The target is a ParB/Sulfiredoxin domain-containing protein from Pseudomonadota, and the sequence shown may be one domain of it.

Target: MSLPKVRLSEFTINGHSYTYEDKQYPVVDIIKLAKEIESFDLPLAGINLSCAPWGEQNIMSICGHMKRVNEADMSHPIILDDEGYICDGWHRVCKAILEGREIIKAVRLEVMPDRVG

The binder is an antibody Fv, a VH paired with a VL. Residues are numbered sequentially along each chain.

Starting design: VH: DVQLQESGPSLVKPSQTLSLTCSVTGDSITFRAWSWIRKFPGNRLEYMGYVFYKGNINYNPSLKSRISITRDTSKNQYYLDLNSVTTEDTATYYCANMRNGYWGQGTLVTVSA VL: DIVLTQSPATLSVTPGNSVSLSCRASQSVHNFLHWYQQKSHESPRLLIKFASKLISGIPSRFSGSGSGTDFTLSINSVETEDFGMYFCQQFLIIYRTFGGGTKLEIK

Folding the sequences together gives this model.
């Protein structure tokens, strides 16, 4: 009989939202808008790394984030809201920092999508 | 309408801490980013830093060792502390929400012995 | 730091004529640039956001253009209330910087 394995939760983008000024926006709608926007090079030094985008973490959630960082696809630009806060792509930011990059591809929304609540 | 009002001393001695208050009405400081900017004699503007709507803070690197920006959400106020001032810190100080273009009227602070 | 260089430092103009004010960035800021006006004894007023988007309530004689490193604020048929200081400001990175300003004055 083999020993039980620890399994990390599967990631799904559906149902996730980004909160901006107490308003919630579906991440899938943010991604949809971002695909129509030209990307640019964002200096990593210009990102506010003092935030906590994922709330409180335990060992299991930390491992999940580490896996997502390792698997992050750097060909996809991160997405910024109109003030420059990251809506999507924190794992790509983490990967870029760990790889010693100076620049990350980004898109910036000028208008936020319709919110869910 | 959103309104911002700076308050604090107009004269500070060298080596002391400059402390200012921004009182915000018409919106909650838990929303948006709230900044401090100063205008030197000669009309040069300097962005000093902000408190972000989730409580995150960022400072101008040139001021990082001397600056502190804090907030009190129950009073709807945010604050600037600038330590170890010199005469070079003489300026008009503004609080602002720069995304929407809301600025206070400004307060002149003179640093003089 | 991203340095913004505004030129000219002072621009003298007769009311009714048109002018252009320049802002040049030391590195690309894409279109993440604002223009402000500051009249004597007033707070700065936002005129143009995202390089070219006119703020509601600002007269249509103001316009902005450019992207990357080179930006222009244009004023068609300058009026007497337009005299004052004009600043560009980048917001590409979280540490925002301002240009040194252009003083628009009567010729």
């Amino acid at each position: 009989m083999s020993l039980p394995k620890v399994r990390l939760s599967e990631f799904t983008i559906n149902g996730h939202s980004y909160t901006y000024e107490d308003k919630q926006y579906p991440v899938v709608d943010i991604i949809k808008l971002a695909k129509e926007i030209e990307s640019f090079d964002l200096p990593l030094a210009g990102i506010n790394l003092s935030c906590a985008p994922w709330g409180e973490q335990n060992i299991m959630s930390i491992c999940g984030h580490m896996k997502r960082v390792n698997e992050a696809d750097m060909s996809h630009p991160i997405i910024l809201d109109d003030e420059g806060y990251i809506c999507d792509g924190w794992h790509r930011v983490c990967k870029a920092i760990l790889e010693g990059r100076e620049i990350i591809k980004a898109v910036r929304l000028e208008v936020m999508p319709d919110r869910v609540g | 309408d959103v309104q911002l009002q700076e308050s604090g001393p107009s004269l500070v001695k060298p080596s002391q801490t400059l402390s200012l208050t921004c009182s915000v009405t018409g919106d909650s400081i838990t929303f948006r980013a709230w900044s401090w900017i100063r205008k030197f004699p000669g009309n040069r503007l300097e962005y000093m830093g902000y408190v972000f709507y989730k409580g995150n803070i960022n400072y101008n690197p040139s001021l990082k060792s001397r600056i502190s920006i804090t907030r009190d959400t129950s009073k709807n106020q945010y604050y600037l502390d600038l330590n170890s001032v010199t005469t070079e810190d003489t300026a008009t100080y503004y609080c602002a929400n720069m995304r929407n273009g809301y600025w206070g009227q400004g307060t002149l602070v003179t640093v003089s012995a | 730091d991203i340095v913004l260089t505004q030129s000219p430092a002072t621009l003298s103009v007769t009311p009714g004529n048109s002018v252009s004010l320049s802002c040049r960035a030391s590195q690309s800021v894409h279109n993440f640039l604002h223009w402000y006006q500051q009249k004597s004894h007033e707070s700065p007023r936002l005129l143009i956001k995202f390089a070219s988007k006119l703020i509601s309530g600002i007269p249509s004689r103001f316009s902005g253009s450019g992207s990357g490193t080179d930006f222009t604020l244009s004023i068609n048929s300058v009026e007497t209330e337009d005299f004052g200081m004009y600043f560009c400001q980048q917001f590409l990175i979280i540490y925002r910087t301002f240009g040194g300003g252009t003083k628009l004055e009567i010729k």

Both the complexes and the verdicts on binding are computed; nothing here is measured.

In the starting pose, VH covers an acidic patch of the target. Its R99 forms salt bridges with target E21, D82 and E83, and its R32 forms another with E21. VH Y50 hydrogen-bonds to target N48, while F52 rests against Y85 and Y53 against Y20. VL takes the greasier side. Its H30, F32 and L92 lie on target F40, L92 also reaches L42 and P43, and I93 sits on P43 and G46. VL K53 pairs with target E110, and F91 meets R108. Each variant below changes the current lead, which is this design until a better one replaces it.

Consider VH F52→L + K54→S. Both residues are in CDR-H2. F52 lies against target Y85, while K54 only grazes T19. Does this variant weaken or strengthen the association of the binder with the target?

Prediction: Neither; binding comes out about level, and the lead stays. L52 still rests on Y85, and S54 has no lasting contact. The backbone of VH I57 gains a hydrogen bond to target N48. Leucine is also greasy, which probably lets it stand in for phenylalanine here.

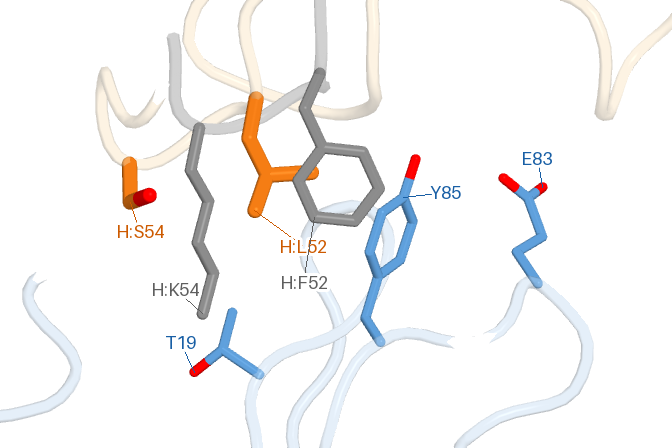
VH F52→L and K54→S, old side chains gray and new ones orange, with target T19, E83 and Y85 in blue. Throughout, dashed lines are the polar contacts of just the one model drawn; a bond that most other predictions lack is treated as absent in the text.

Next, VH A33→F + VL L92→Q. A33, in CDR-H1, has only a glancing contact with target E83. L92, in CDR-L3, is buried against F40, L42 and P43. Does this variant bind the target less well than the current lead?

Prediction: Yes, far less well, so the lead is unchanged. The model finds no clear placement for either new side chain. One edit puts a large ring where a tiny side chain was, and the other puts a polar group on a greasy patch. Either could be to blame, and the pair cannot say which.

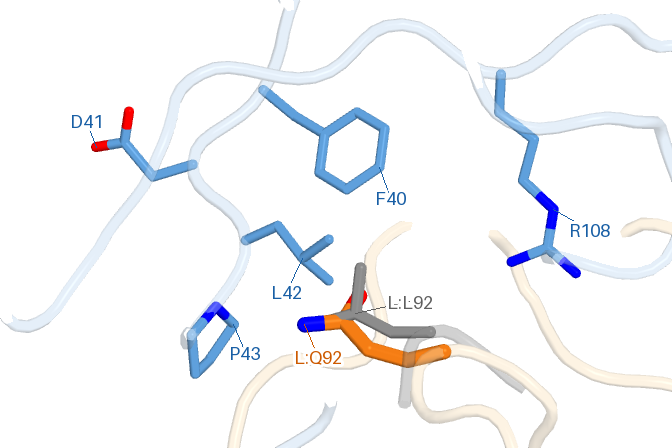
VL L92→Q with target F40, D41, L42, P43 and R108.

Now VH F52→V + VL K53→R. F52 rests on target Y85, and K53, in CDR-L2, forms a salt bridge with E110. For binding to the target, is this variant an upgrade or a downgrade?

Prediction: Neither; a sideways move, and the lead holds. V52 leaves Y85 and only brushes Y20, while R53 keeps the salt bridge with E110. Elsewhere VH R99 loses its hydrogen bond to Y20, but VL R96 gains a salt bridge with E83 and the backbone of VH I57 gains a hydrogen bond to N48. Arginine carries the same charge as lysine, which likely explains why the E110 pairing survives.

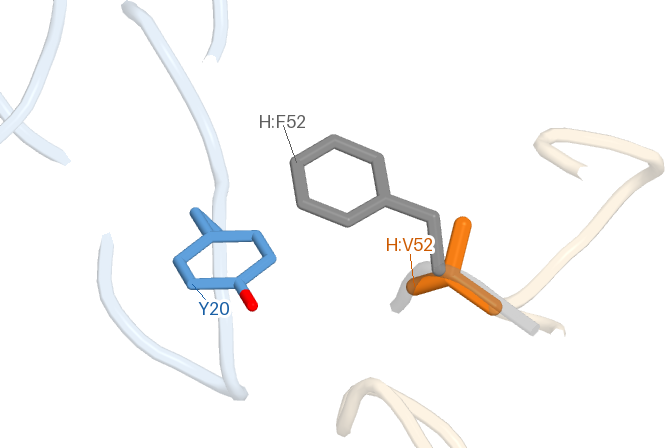
VH F52→V with target Y20, the old binder laid onto the new pose.

Suppose the current lead acquires VL L92→F alone. L92 touches target F40, L42 and P43. Which direction would binding move?

Prediction: Probably nowhere; it stays flat, and the edit is not kept. F92 covers the same three target residues, and neighboring VL I94 now also packs against G46. One greasy side chain has replaced another, so a similar result is plausible.

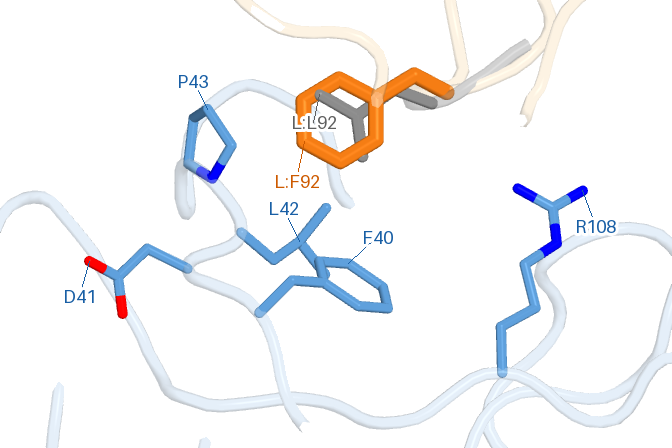
VL L92→F with target F40, D41, L42, P43 and R108.

Take VL F50→L + L92→N. F50, in CDR-L2, lies along target E110, and L92 sits on F40, L42 and P43. Does this variant weaken or strengthen the association?

Prediction: It weakens it, by a large margin, and the lead stays. Neither new side chain has a placement the model can settle on. Asparagine is polar and suits a greasy patch poorly, which may account for much of the loss. Since F50 changes too, the blame cannot be assigned.

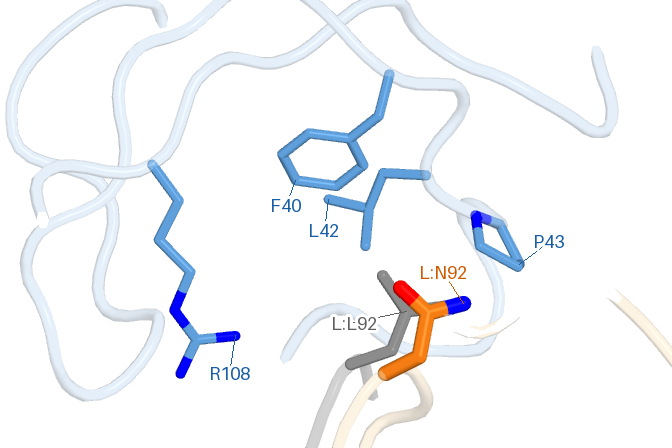
VL L92→N with target F40, L42, P43 and R108, the variant laid onto the earlier design's pose.

Now VH F52→Y + VL H30→Y. F52 packs against target Y85, and H30, in CDR-L1, against F40. Does this variant bind less well than the current lead?

Prediction: No, it binds better, and both edits carry forward into a new lead. Y52 still packs on Y85. Y30 stays on F40 and adds a hydrogen bond from its side chain to the backbone of D41. The backbone of VH I57 gains a hydrogen bond to N48, while VL L92 no longer reaches L42. Tyrosine can pack and hydrogen-bond at once, which may help at position 30, though the two edits are not separated.

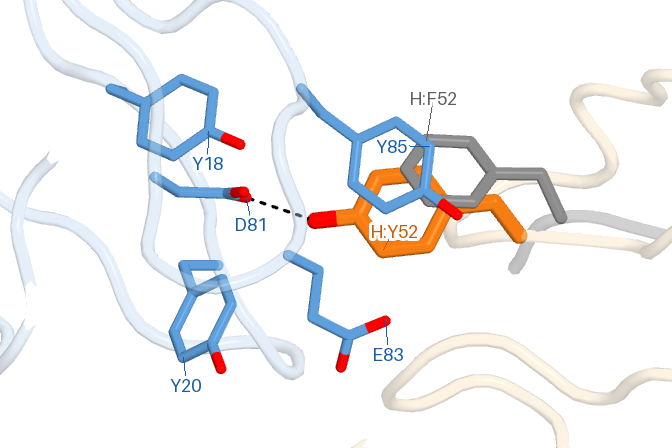
VH F52→Y with target Y18, Y20, D81, E83 and Y85.

From this new lead, try VH Y52→F + N58→Q. Y52 rests on target Y85. N58, also in CDR-H2, both packs against N48 and hydrogen-bonds to it. Is this variant an upgrade or a downgrade?

Prediction: Neither; it ranks about even and is not adopted. F52 remains on Y85. Q58 still packs on N48 but loses the hydrogen bond, and VH Y50 loses its own hydrogen bond to N48. The contacts alone don't show why these losses cost so little.

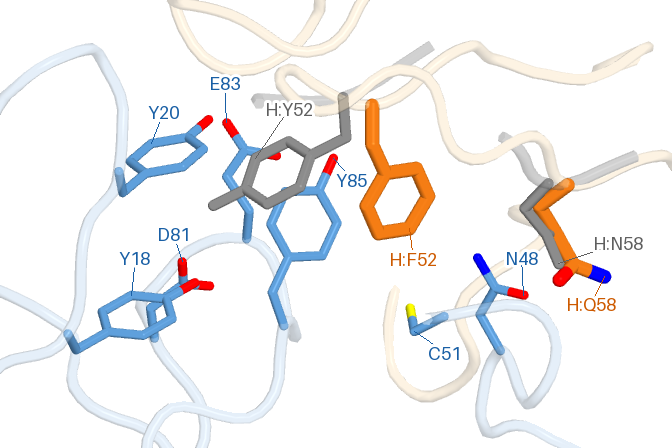
VH Y52→F and N58→Q with target Y18, Y20, N48, C51, D81, E83 and Y85.

Suppose the lead acquires VH N58→F by itself. N58 packs on target N48 and hydrogen-bonds to it. Which direction would binding move?

Prediction: Upward, most likely, and this variant becomes the current lead. F58 gives up the hydrogen bond but still packs on N48. Around it, VH F31 now reaches T19, N100 hydrogen-bonds to E21, and R99 exchanges its salt bridge with E83 for one with D81. A larger, greasier side chain probably makes more of the packing here than asparagine does.

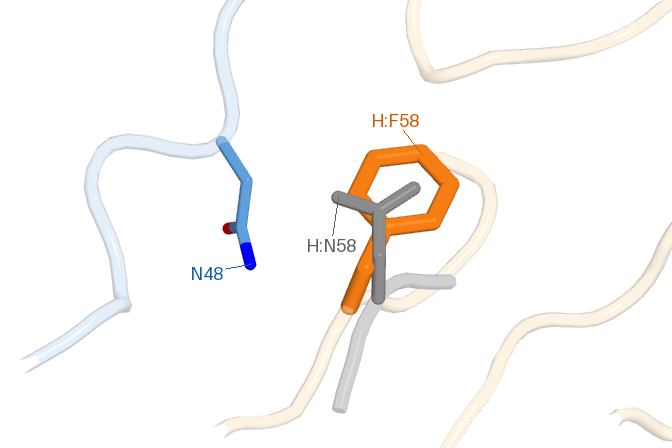
VH N58→F with target N48.

Next, VL I93→L + I94→Y, neighbors in CDR-L3. I93 packs on target P43 and G46. I94 pairs backbone to backbone with G46 and lies against N48 and Y85. Does this variant weaken or strengthen the association?

Prediction: It weakens it, so the lead stays. L93 keeps its contacts. Y94 keeps the backbone pairing but now packs on G46, I47 and N48, no longer on Y85. On VH, F31 loses T19, F58 loses N48 and R99 loses its packing on Y20. The bulkier tyrosine may be disturbing its surroundings, but the edits were made together, so this is only a guess.

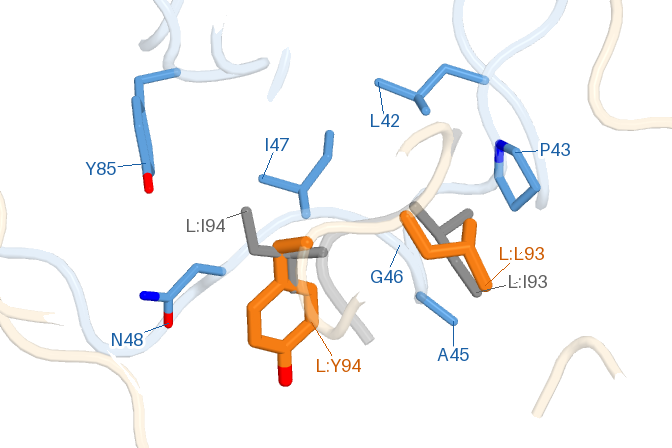
VL I93→L and I94→Y with target L42, P43, A45, G46, I47, N48 and Y85.

Now VH Y53→K, in CDR-H2. In the current lead Y53 packs on target T19. Does this variant bind less well than the lead?

Prediction: No, just as well, though not better, so the edit is dropped. K53 barely meets T19, and VH F31 leaves T19 too. VL F50 stops packing on R108, and the backbone of VL L92 loses its hydrogen bond there. One backbone pairing appears, between VH G55 and target A52. The level result suggests that the tyrosine ring contributes little at this edge.

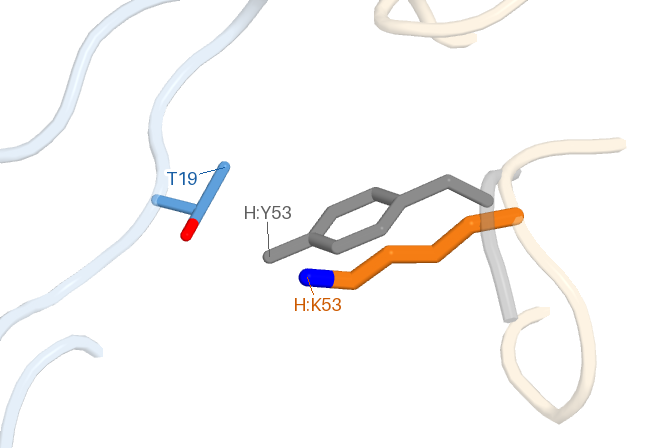
VH Y53→K with target T19.

Take VH I57→T + VL I93→V. The backbone of I57 hydrogen-bonds to target N48, and I93 packs on P43 and G46. Is this variant an upgrade or a downgrade?

Prediction: A downgrade, and the lead is kept. Both new residues hold the contacts of the old ones. The losses lie elsewhere: VH F31 leaves T19, R99 drops its salt bridge with D81, and N100 its hydrogen bond to E21, against one new hydrogen bond from R99 to Y20. Both edits trim greasy bulk, which may matter, but the share of each is unknown.

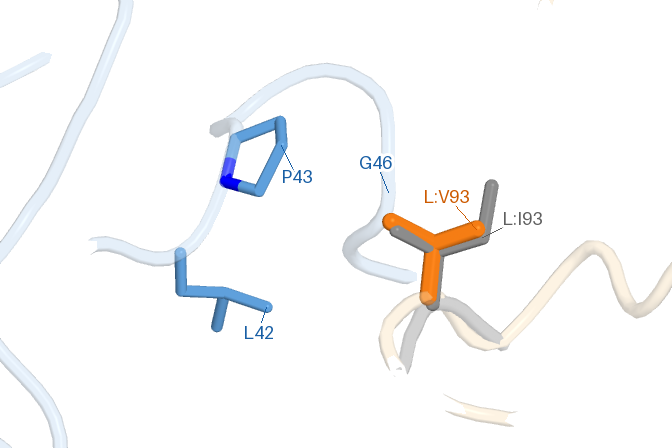
VL I93→V with target L42, P43 and G46.

Suppose the lead acquires VL K53→T. K53 forms a salt bridge with target E110. Which direction would binding move?

Prediction: Downward, most likely, so the lysine stays. T53 has no steady contact with the target. VH Y52 gains hydrogen bonds to Y18 and D81, and R99 gains one to Y20, but R99 loses its salt bridge with D81 and its packing on E21. Threonine has no charge to offer E110, the likeliest reason for the drop.

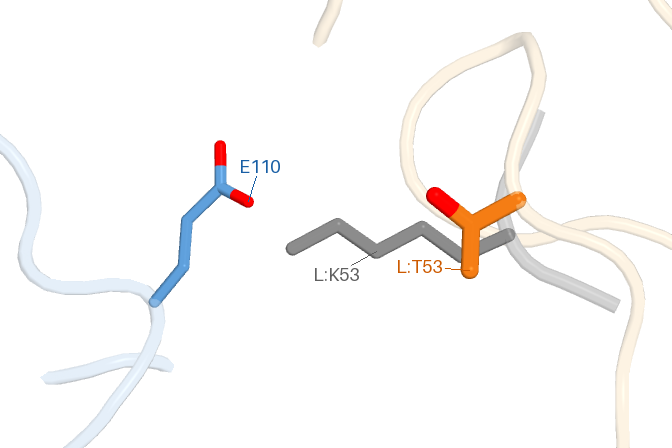
VL K53→T with target E110.

Now VH R32→K + R99→K. R32, in CDR-H1, packs on target E21 and forms a salt bridge with it. R99, in CDR-H3, packs on Y20, E21, D82 and E83, with salt bridges to E21, D81 and D82. Does this variant weaken or strengthen the association?

Prediction: Neither; it ranks about the same, and the lead stands. K32 still packs on E21 but without the salt bridge. K99 keeps its salt bridges with E21 and D82, loses the one with D81, and hydrogen-bonds to Y20. Both edits preserve positive charge against an acidic patch, which probably softens the losses.

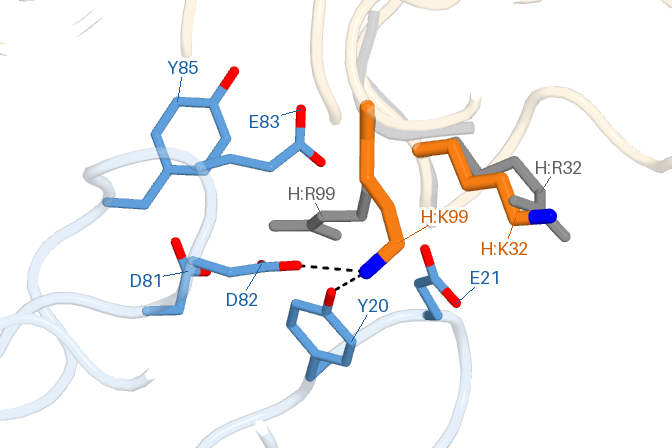
VH R32→K and R99→K with target Y20, E21, D81, D82, E83 and Y85.

Next, VL F32→Y, in CDR-L1. F32 packs on target F40 and R108. Does this variant bind less well than the current lead?

Prediction: Yes, far less well, and the lead is unchanged. Y32 still packs on both F40 and R108. On VH, F31 loses T19, A33 loses Y85 and R99 loses its packing on E21, while Y52 gains a hydrogen bond to D81. The added hydroxyl may sit badly in this spot, but the contacts don't account for so large a drop.

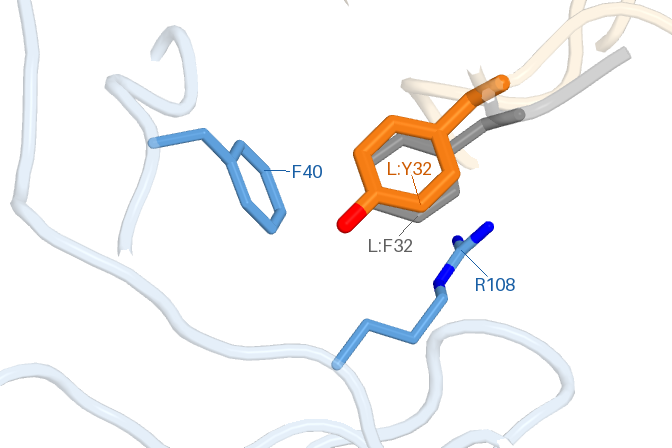
VL F32→Y with target F40 and R108.

Finally for CDR-H1, VH R32→N. R32 packs on target E21 and forms a salt bridge with it. Is this variant an upgrade or a downgrade?

Prediction: A downgrade, so the arginine remains. N32 hardly meets E21. VH F31 leaves T19, N100 loses its hydrogen bond to E21, and R99 stops packing there while gaining a hydrogen bond to Y20. Asparagine is neutral, so the attraction to E21 is probably what is missed.

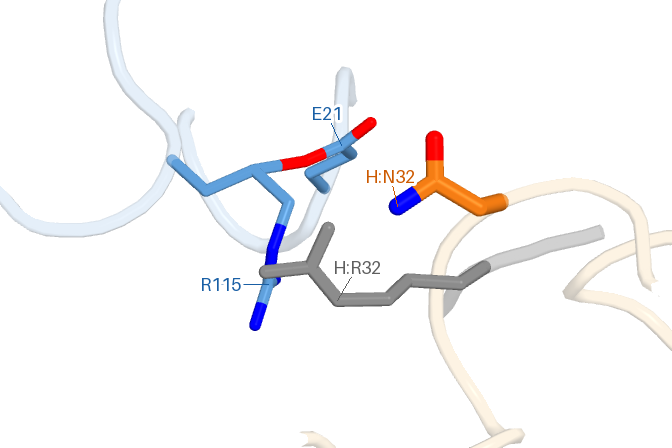
VH R32→N with target E21 and R115.

The best design is therefore the lead set by VH N58→F, which also carries VH F52→Y and VL H30→Y. It is predicted to bind far better than the starting design, with moderate confidence in its modelled interface.

Final design: VH: DVQLQESGPSLVKPSQTLSLTCSVTGDSITFRAWSWIRKFPGNRLEYMGYVYYKGNIFYNPSLKSRISITRDTSKNQYYLDLNSVTTEDTATYYCANMRNGYWGQGTLVTVSA VL: DIVLTQSPATLSVTPGNSVSLSCRASQSVYNFLHWYQQKSHESPRLLIKFASKLISGIPSRFSGSGSGTDFTLSINSVETEDFGMYFCQQFLIIYRTFGGGTKLEIK

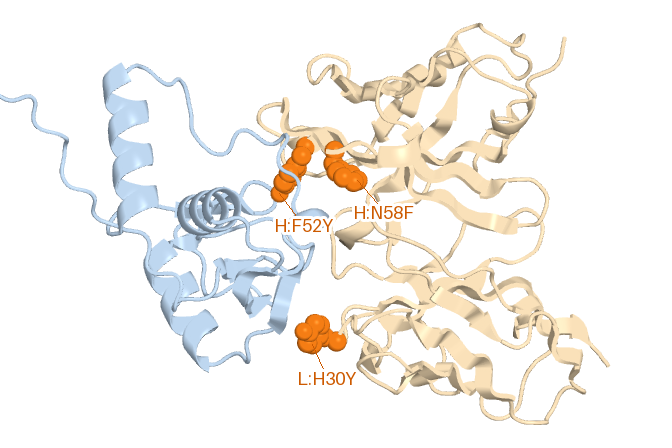
The whole final complex, target pale blue and binder pale orange, with the side chains that differ from the start as orange spheres.

What does this target want from a binder? The predictions favor positive charge from VH against the acidic patch of E21, D81, D82 and E83. At VH 32, neutral asparagine costs binding, while lysine at 32 and 99 together holds level. VL 53 follows the same logic opposite E110: arginine is tolerated alongside another edit, and threonine alone is worse.

Against F40, L42 and P43, the predictions favor a greasy side chain at VL 92. Leucine and phenylalanine serve equally, while both polar replacements came with large losses, each in company with another edit. VL 32 is best left as phenylalanine, since even tyrosine is predicted to be costly. VL 93 and 94 are safest as isoleucines, though their changes were never tested singly.

Over N48, a large aromatic at VH 58 is the clearest single gain. Tyrosine at VL 30 looks promising, but it arrived together with VH F52→Y. VH 52 itself seems forgiving, as leucine, valine and phenylalanine all held level in paired variants, and VH 53 accepts lysine as readily as tyrosine. What the predictions advise against is removing charge that faces the acidic residues, or placing polar groups on the greasy patch.